# Designing a minibinder against a bacterial CENP-V/GFA protein

This site on a bacterial CENP-V/GFA domain-containing protein poses a mixed chemical problem. Aromatic and sulfur-containing side chains lie among hydroxyls, histidines and acids, so a binder has to cover greasy surface without leaving buried polar groups short of partners.

Target sequence: MQTLAGQCLCGEVQFQATADSPDIWVCHCRMCRQWVSTGFMAVHVERLDIDRGDRLQWYPSSDWGERGFCSHCGSSLFWRGRGPATGHLAVSAGALSEPSALLLKGHIFVDEKPAYYDYSDAGERLTGAEVMADFD

Starting minibinder, 67 residues: GKKRLKELIEELLSQFDPFFFLFAYILNRRFKKKGGGGSSKEKKKIKKAKKAIKEFKKKLEEVEKEQ

Here is the predicted structure of the unmutated complex.
């Protein structure tokens, strides 16, 4: 377990996140691209402690998920599960204070990624079908 | 045809949240790497994730069959 500190662009949302490993996975689905333009670079965390959160708001982007953002500066910060997905948390890699601790490990929903961008890392590339097949 | 199927799949994904599948995938891979020796809390989360993915696959098949 590692504790990772972070904040939004303006500093009005400040947090600490506890993660098993500092691995970045990028989601290229349409919803993530609408939210942050390319892919959402996420670190899965076990716990999120909000030190300052007056400007933190949550948008219910789906029945099973909501997205946390700063209402002052607009920073996209968090995803957390709803309903059956309750208890699951992720933080934006870009919001974390120590980028050198993070490792890009892979990408999902690459079948939804448009052709106008790509990443040069050697991590895994999985389509949506490949992710779901892992649970067979 | 194809336009209707794509619209129905997109609506289904918005209900089940495509980002949830990323989380479920990561957790399942860590659990397999530990040889299934995760905590009882991890086992419960994985069981719930597998059930949710099975439900999504069933609904996806129903949508594709309607095509």
């Amino acid at each position: 377990m590692q504790t990772l500190a972070g904040q939004c662009l303006c500093g009005e949302v400040q947090f600490q996140a506890t993660a098993d490993s500092p691995d970045i996975w990028v989601c290229h689905c349409r919803m993530c691209r609408q939210w942050v333009s390319t892919g959402f670079m996420a670190v899965h965390v076990e716990r999120l402690d909000i030190d300052r959160g007056d400007r933190l708001q949550w948008y219910p982007s789906s029945d099973w998920g909501e997205r946390g953002f700063c209402s002052h500066c607009g920073s996209s910060l968090f995803w957390r599960g709803r309903g059956p997905a309750t208890g699951h948390l992720a933080v934006s890699a870009g919001a974390l204070s120590e980028p050198s601790a993070l490792l890009l490990k892979g990408h999902i929903f690459v079948d939804e990624k448009p052709a106008y961008y790509d990443y040069s890392d050697a991590g895994e590339r999985l389509t949506g079908a490949e992710v779901m097949a892992d649970f067979d | 045809g194809k336009k209707r199927l794509k619209e129905l799949i997109e609506e289904l994904l918005s209900q089940f949240d495509p980002f949830f599948f990323l989380f479920a995938y990561i957790l399942n891979r860590r659990f397999k790497k530990k040889g299934g020796g995760g905590s009882s809390k991890e086992k419960k989360k994985i069981k719930k994730a597998k059930k949710a993915i099975k439900e999504f696959k069933k609904k996806l098949e129903e949508v594709e069959k309607e095509q």

The structures and binding effects described here all come from computation, not from experiment. Each variant is built on the best design so far, called the template, and compared with it. Mutations always refer to the binder.

## The polar rim of helices 2 and 3

Y25M, in helix 2, scores about level with the template. The tyrosine lies against target W25, L126, V131 and D134 and hydrogen-bonds to target E124. Methionine keeps the packing but cannot make that bond, while the salt bridge to target D134 passes from binder K32 to R29. Covering this patch may matter more than supplying a hydroxyl.

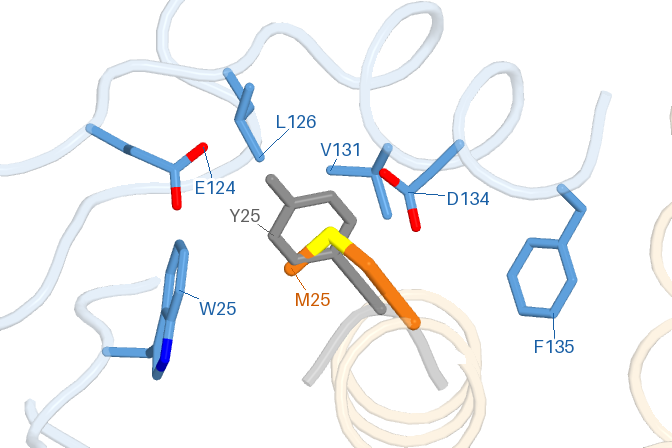
Y25M beside target W25, E124, L126 and V131, with the old side chain gray, the new one orange and target residues blue. In every panel, a dashed line is a polar contact in that particular model; the text follows the consensus of the predictions, so the two can differ.

With K33R/K41R, predicted binding is essentially unchanged. Neither lysine has a lasting partner on the target. Binder R33, in helix 2, stays free too, and R41, in helix 3, only grazes target E46. Binder Q15 picks up contact with target D63, to no evident benefit.

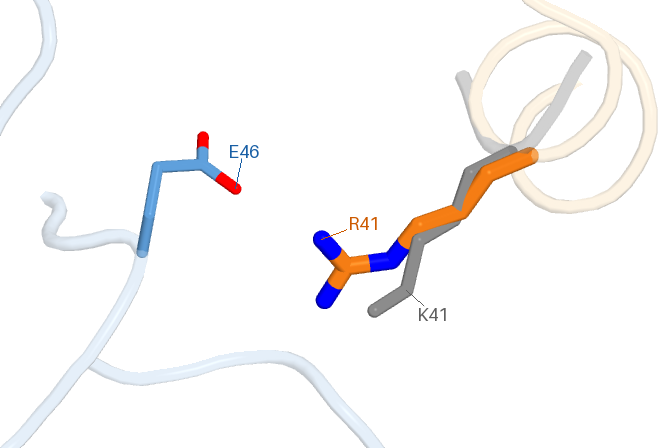
The K41R mutation and target E46.

K45R, in helix 3, is computed to be neutral. The lysine pairs with target E46, hydrogen-bonds to the backbone of target G87 and rests on target H88. Arginine preserves the salt bridge and moves its hydrogen bond to H88, apparently an even trade.

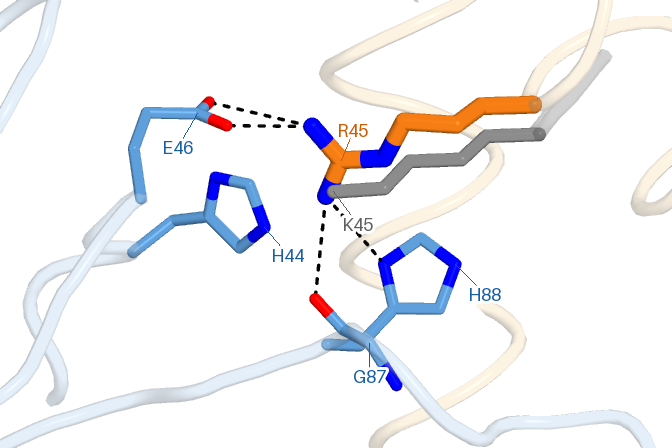
K45R with target H44, E46, G87 and H88.

## Helix 2 and the target's strands

F23L/A24W scores neither above nor below the template. Binder F23 contacts target H44, whereas leucine also reaches target W79, H88 and A90. Tryptophan at 24 meets target F135, as alanine does. Binder N28, however, loses its hold on target D134 and F135, so gains and losses may cancel.

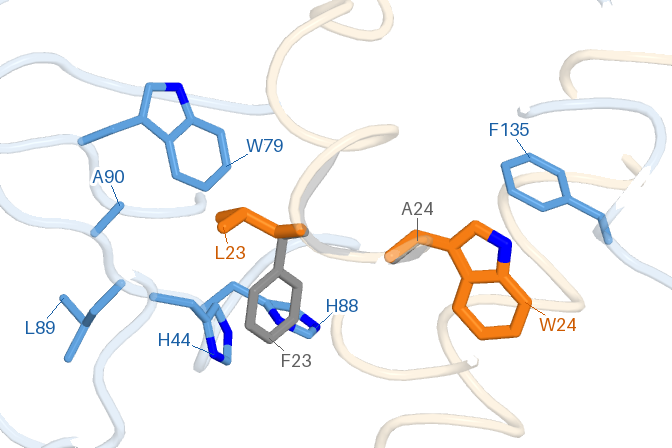
F23L/A24W among target H44, W79, H88, A90 and F135.

The F20Y/F21Y variant is predicted to bind worse. In the template, binder F20 sits among target W64, W79, A85 and H88, and binder F21 lies on target F109 and M132. Hydroxyls are costly to bury without partners, which could be the reason, but the variant has no reliable modelled position in which to check this.

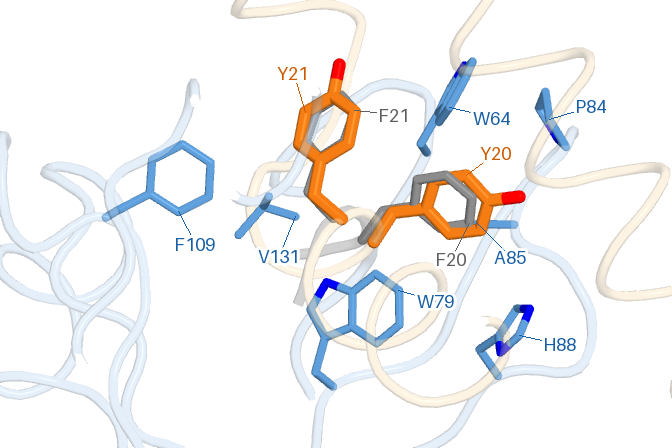
F20Y/F21Y with target W64, W79, H88 and F109.

Y25F/K45R leaves the prediction about where it was. Phenylalanine retains the tyrosine's packing and gives up the hydrogen bond to target E124, again suggesting that this bond is dispensable. Binder R45 engages target E46 and H88 as before. New salt bridges from binder R29 to target D134 and from binder R30 to target E46 bring no net gain, and the starting design remains the template.

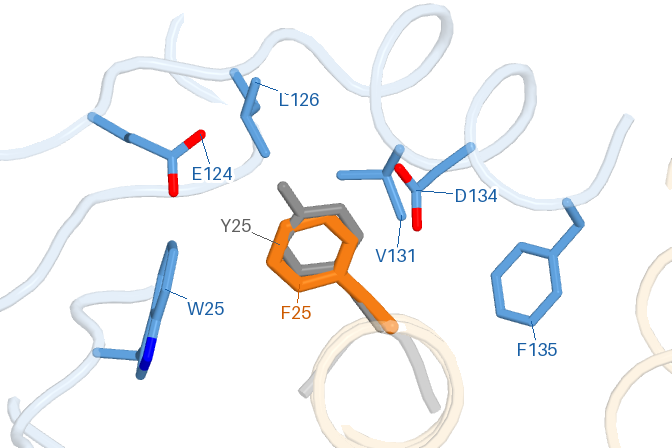
Y25F beside target W25, E124, L126, V131 and D134.

F19M/F23M/E42Q/L60E scores above the template and replaces it. Binder M19 keeps the phenylalanine's contacts with target C27, C32, F40 and W79 but lets go of A42 and A90. Binder M23 extends from target H44 to W79, H88 and A90, so the flexible methionines may share this surface more comfortably than rigid rings do.

In helix 3, E42Q removes a negative charge near target D20, while position 60 stays clear of the target. Binder I26 gains contact with target H44, and binder K45 loses its salt bridge to target E46. Better fit and less repulsion are both plausible, but no single mutation can be credited.

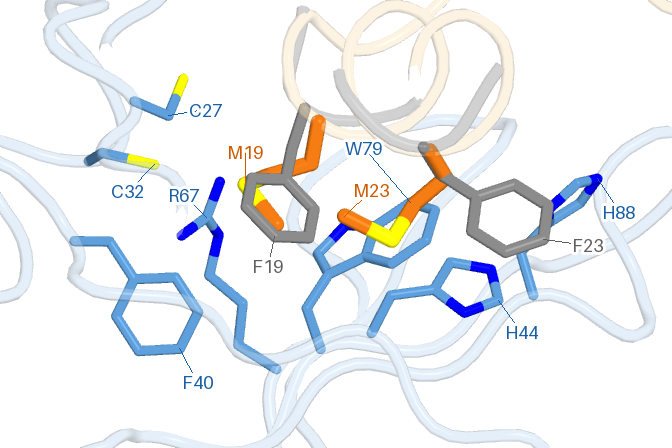
F19M/F23M with target C27, C32, F40, H44 and W79.

For M23K/I26V/R29K/K32M, the computed effect is strongly unfavorable. The binder can no longer be placed with confidence, so only the old contacts offer clues. M23K puts a charge where methionine lies against target H44, W79, H88 and A90, and I26V shortens a side chain touching target W25 and H44. R29K alters the partner of target E124, and K32M removes the charge that pairs with target D134.

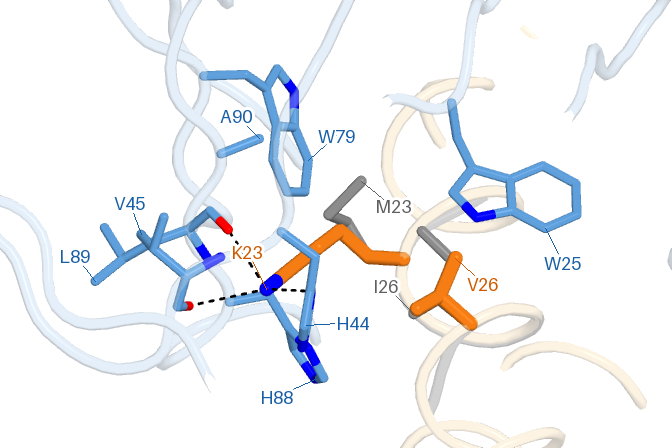
M23K/I26V with target W25, H44, W79, H88 and A90.

## The loop into helix 2 and its neighbors

D17L/A49Y scores far below the template. Binder D17, in the loop, hydrogen-bonds to target S62 and W79 and nestles against target W64. Leucine is similar in size but cannot make those side-chain bonds. A49Y adds a large ring in helix 3 where alanine only brushes target F135. Either could be responsible, and no dependable complex emerges to separate them.

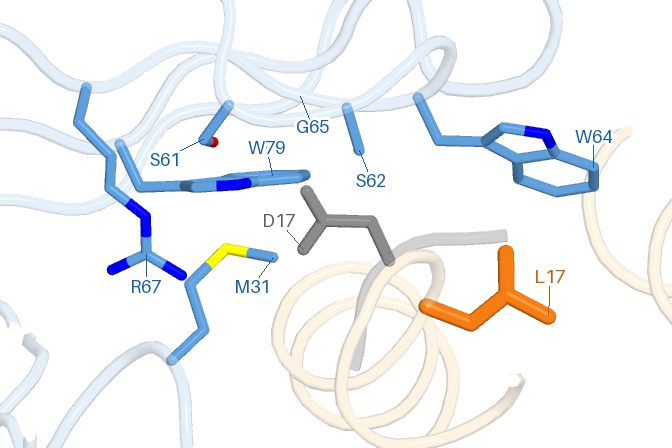
D17L with target S62, W64, R67 and W79.

D17T/M19Y/K45Y/K50V is predicted to bind much worse, and its placement is uncertain. Threonine removes the carboxylate facing target S62 and W79, while tyrosine at 19 brings a bulky, polar-tipped ring to target C27, C32 and F40. The helix 3 mutations replace lysines that touch target G87 and F135. With so much disturbed, the cause cannot be narrowed down.

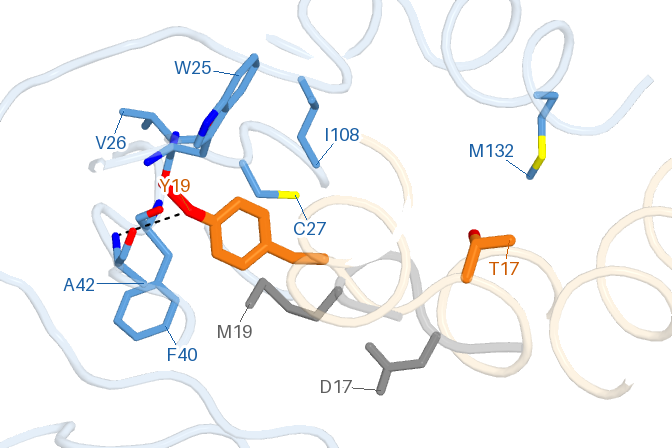
M19Y and D17T, shown with target W25, C27, F40 and A42.

L13V/D17R also scores far below the template, with no trustworthy bound structure. Valine shortens a helix 1 side chain that rests on target F109, and arginine puts a long cation in place of the compact acid beside target S62, W64 and W79. The shared loss of binder D17 in these variants suggests that it matters, although it is never mutated alone.

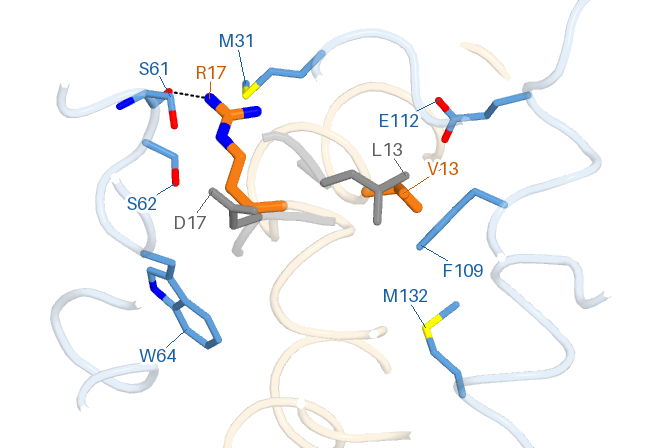
D17R and L13V with target S62, W64 and F109.

F20Y/I26N/N28D/F56H is computed to be highly unfavorable. It makes nonpolar contacts more polar: binder 20 against target W64 and W79, binder 26 against target W25 and H44, and binder 56 against target M132. N28D also turns a hydrogen-bond partner of target D134 into a like charge. Desolvation and repulsion are reasonable guesses, though the modelled arrangement is too uncertain to show either.

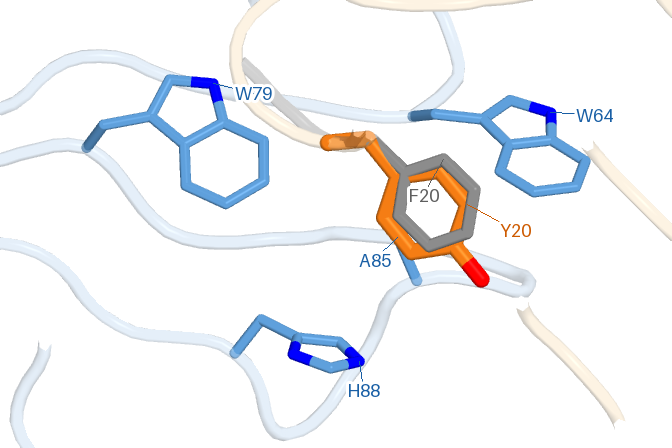
F20Y among target W64, W79, A85 and H88.

## The end of helix 1

S14E is predicted to bind better and is carried forward. Serine only skims target M31, S62 and D63. Glutamate forms a salt bridge with target R30 and packs against M31, so both its charge and its reach probably help. Next door, binder Q15 gains a backbone-to-backbone hydrogen bond with target D63, although the bridge from binder K57 to target D136 is lost.

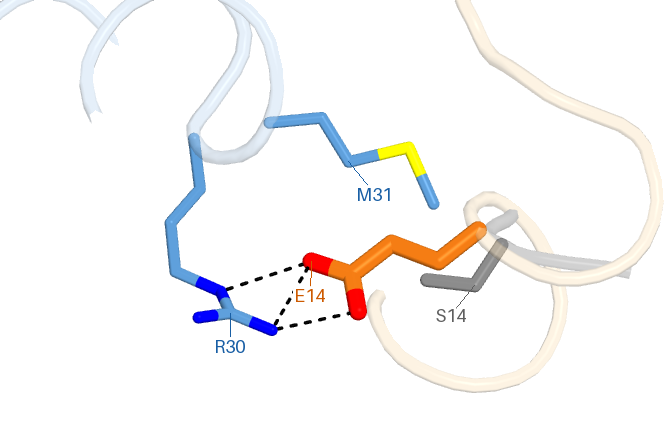
S14E with target R30 and M31.

Against this template, L13K/E14D/K32R/F56L is predicted to bind far worse. Lysine at 13 abandons the leucine's contact with target F109. The shorter acid at 14 loses target R30 and M31, and its backbone bonds to target D63 in place of binder Q15. Binder D17 also loses a salt bridge to target R67. Since binder R32 still pairs with target D134 and binder L56 still touches target M132, helix 1 is the likelier source of the drop.

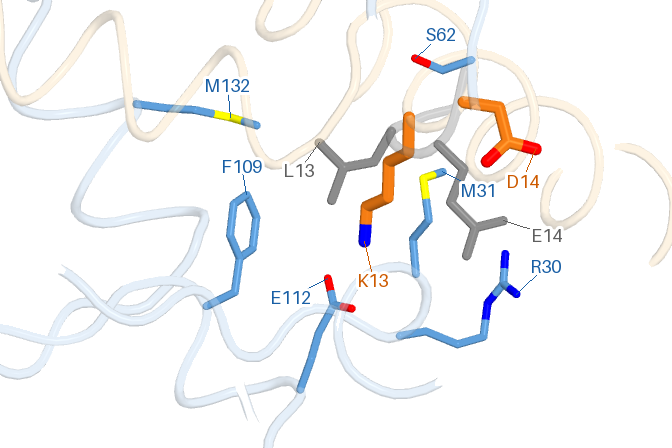
E14D and L13K with target R30, M31, S62 and F109.

E10R/F16A is computed to be favorable and becomes the template. Binder F16 simply packs against target W64. Alanine keeps contact there, and its backbone now hydrogen-bonds to target S62 and the backbone of W64, perhaps because removing the ring lets the main chain approach. Binder P18 adds contact with target M31, and binder M23 with target L89. E10R replaces an unengaged acid with a cation at the fringe of target E112, which may contribute as well.

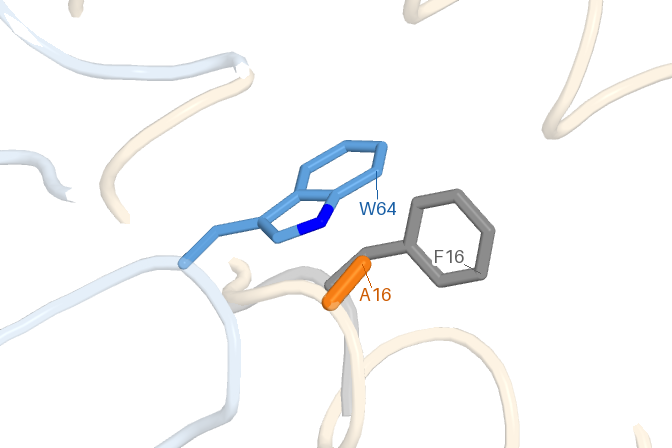
F16A next to target W64.

## Side chains along helices 1 and 2

Y25M/K41R makes no clear difference to predicted binding and is not kept. Methionine again covers the tyrosine's patch, now including target F135, without the bond to target E124. Position 41 has no stable contact as either lysine or arginine. Nearby polar contacts reshuffle, with binder R29 gaining target D134 and binder N28 losing it.

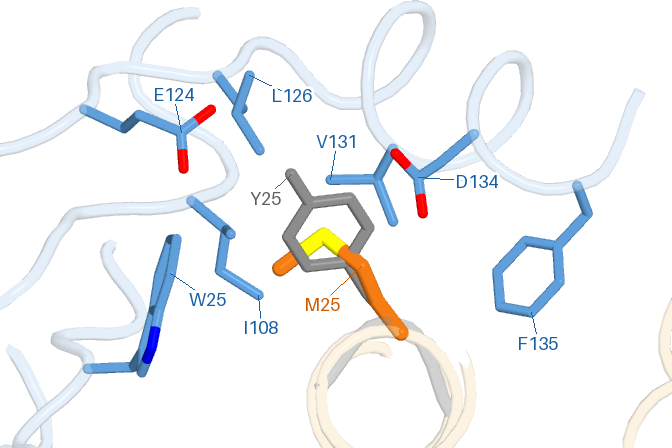
Y25M with target W25, L126, V131, D134 and F135.

E14T scores below the template. Threonine gives up the salt bridge to target R30 and makes only glancing contact with target M31 and S62. The backbone bonds from binder A16 to target S62 and W64 disappear too. Glutamate therefore seems to help seat this whole segment, a benefit that outweighs its closeness to the like charge of target E112.

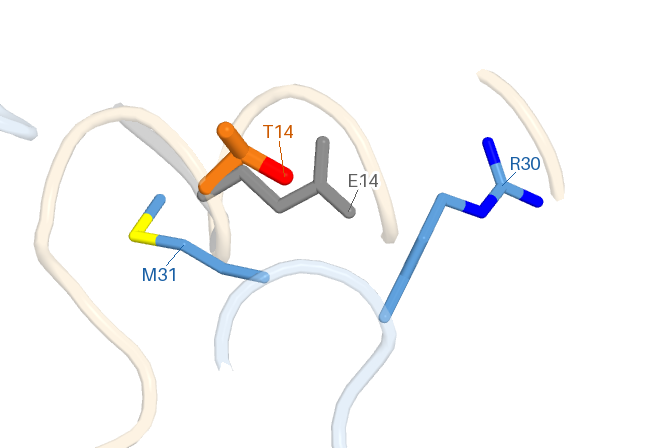
E14T with target R30 and M31.

On its own, F20Y is predicted to bind worse. Tyrosine touches the same target residues as phenylalanine, W64, W79, A85 and H88, but gains no hydrogen bond to them, so its hydroxyl may shed water without compensation. Elsewhere, binder D17, K45 and K48 lose contacts with target W64, E46 and P84, respectively. New contacts with target D20, M132 and F135 do not appear to make up for this.

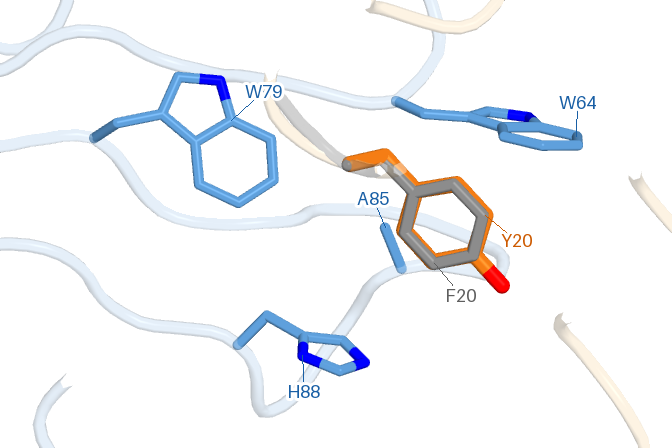
F20Y against target W64, W79, A85 and H88.

## The whole interface

The best design carries E10R/S14E/F16A/F19M/F23M/E42Q/L60E. It is predicted to bind far better than the starting design, and its interface is modelled with confidence.

Final sequence: GKKRLKELIRELLEQADPMFFLMAYILNRRFKKKGGGGSSKQKKKIKKAKKAIKEFKKKEEEVEKEQ

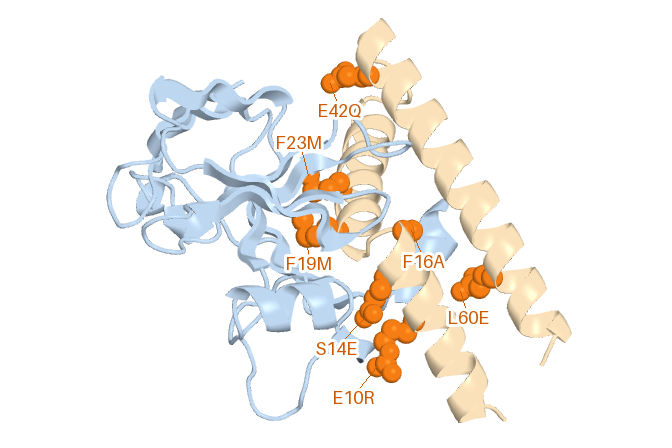
The final complex, with the target pale blue, the binder pale orange and side chains that differ from the start as orange spheres.

The predictions favor a nonpolar face on binder helix 2, made of P18, M19, F20, F21, L22, M23 and I26. Methionines at 19 and 23 suit the surface around target W79, though their benefit is seen only together with E42Q/L60E. Position 20 prefers phenylalanine to tyrosine, while position 25 accepts tyrosine, phenylalanine or methionine.

Ahead of that helix, the favored binder has leucine at 13 against target F109, glutamate at 14 reaching target R30, and aspartate at 17 bonded to target S62 and W79. Alanine at 16, introduced with arginine at 10, goes with closer backbone pairing. At the rim, binder R29, K32, K45 and K57 meet target E124, D134, E46 and D136, with the latter two bridges present again in the final model. Swapping lysine for arginine at 33, 41 or 45 offers no predicted gain.

The clearest things to avoid, by these predictions, are a hydroxyl on the ring at 20 and loss of the long acid at 14. Evidence from combined mutations also argues against replacing binder D17 or putting charged or strongly polar side chains at 13, 23 and 26.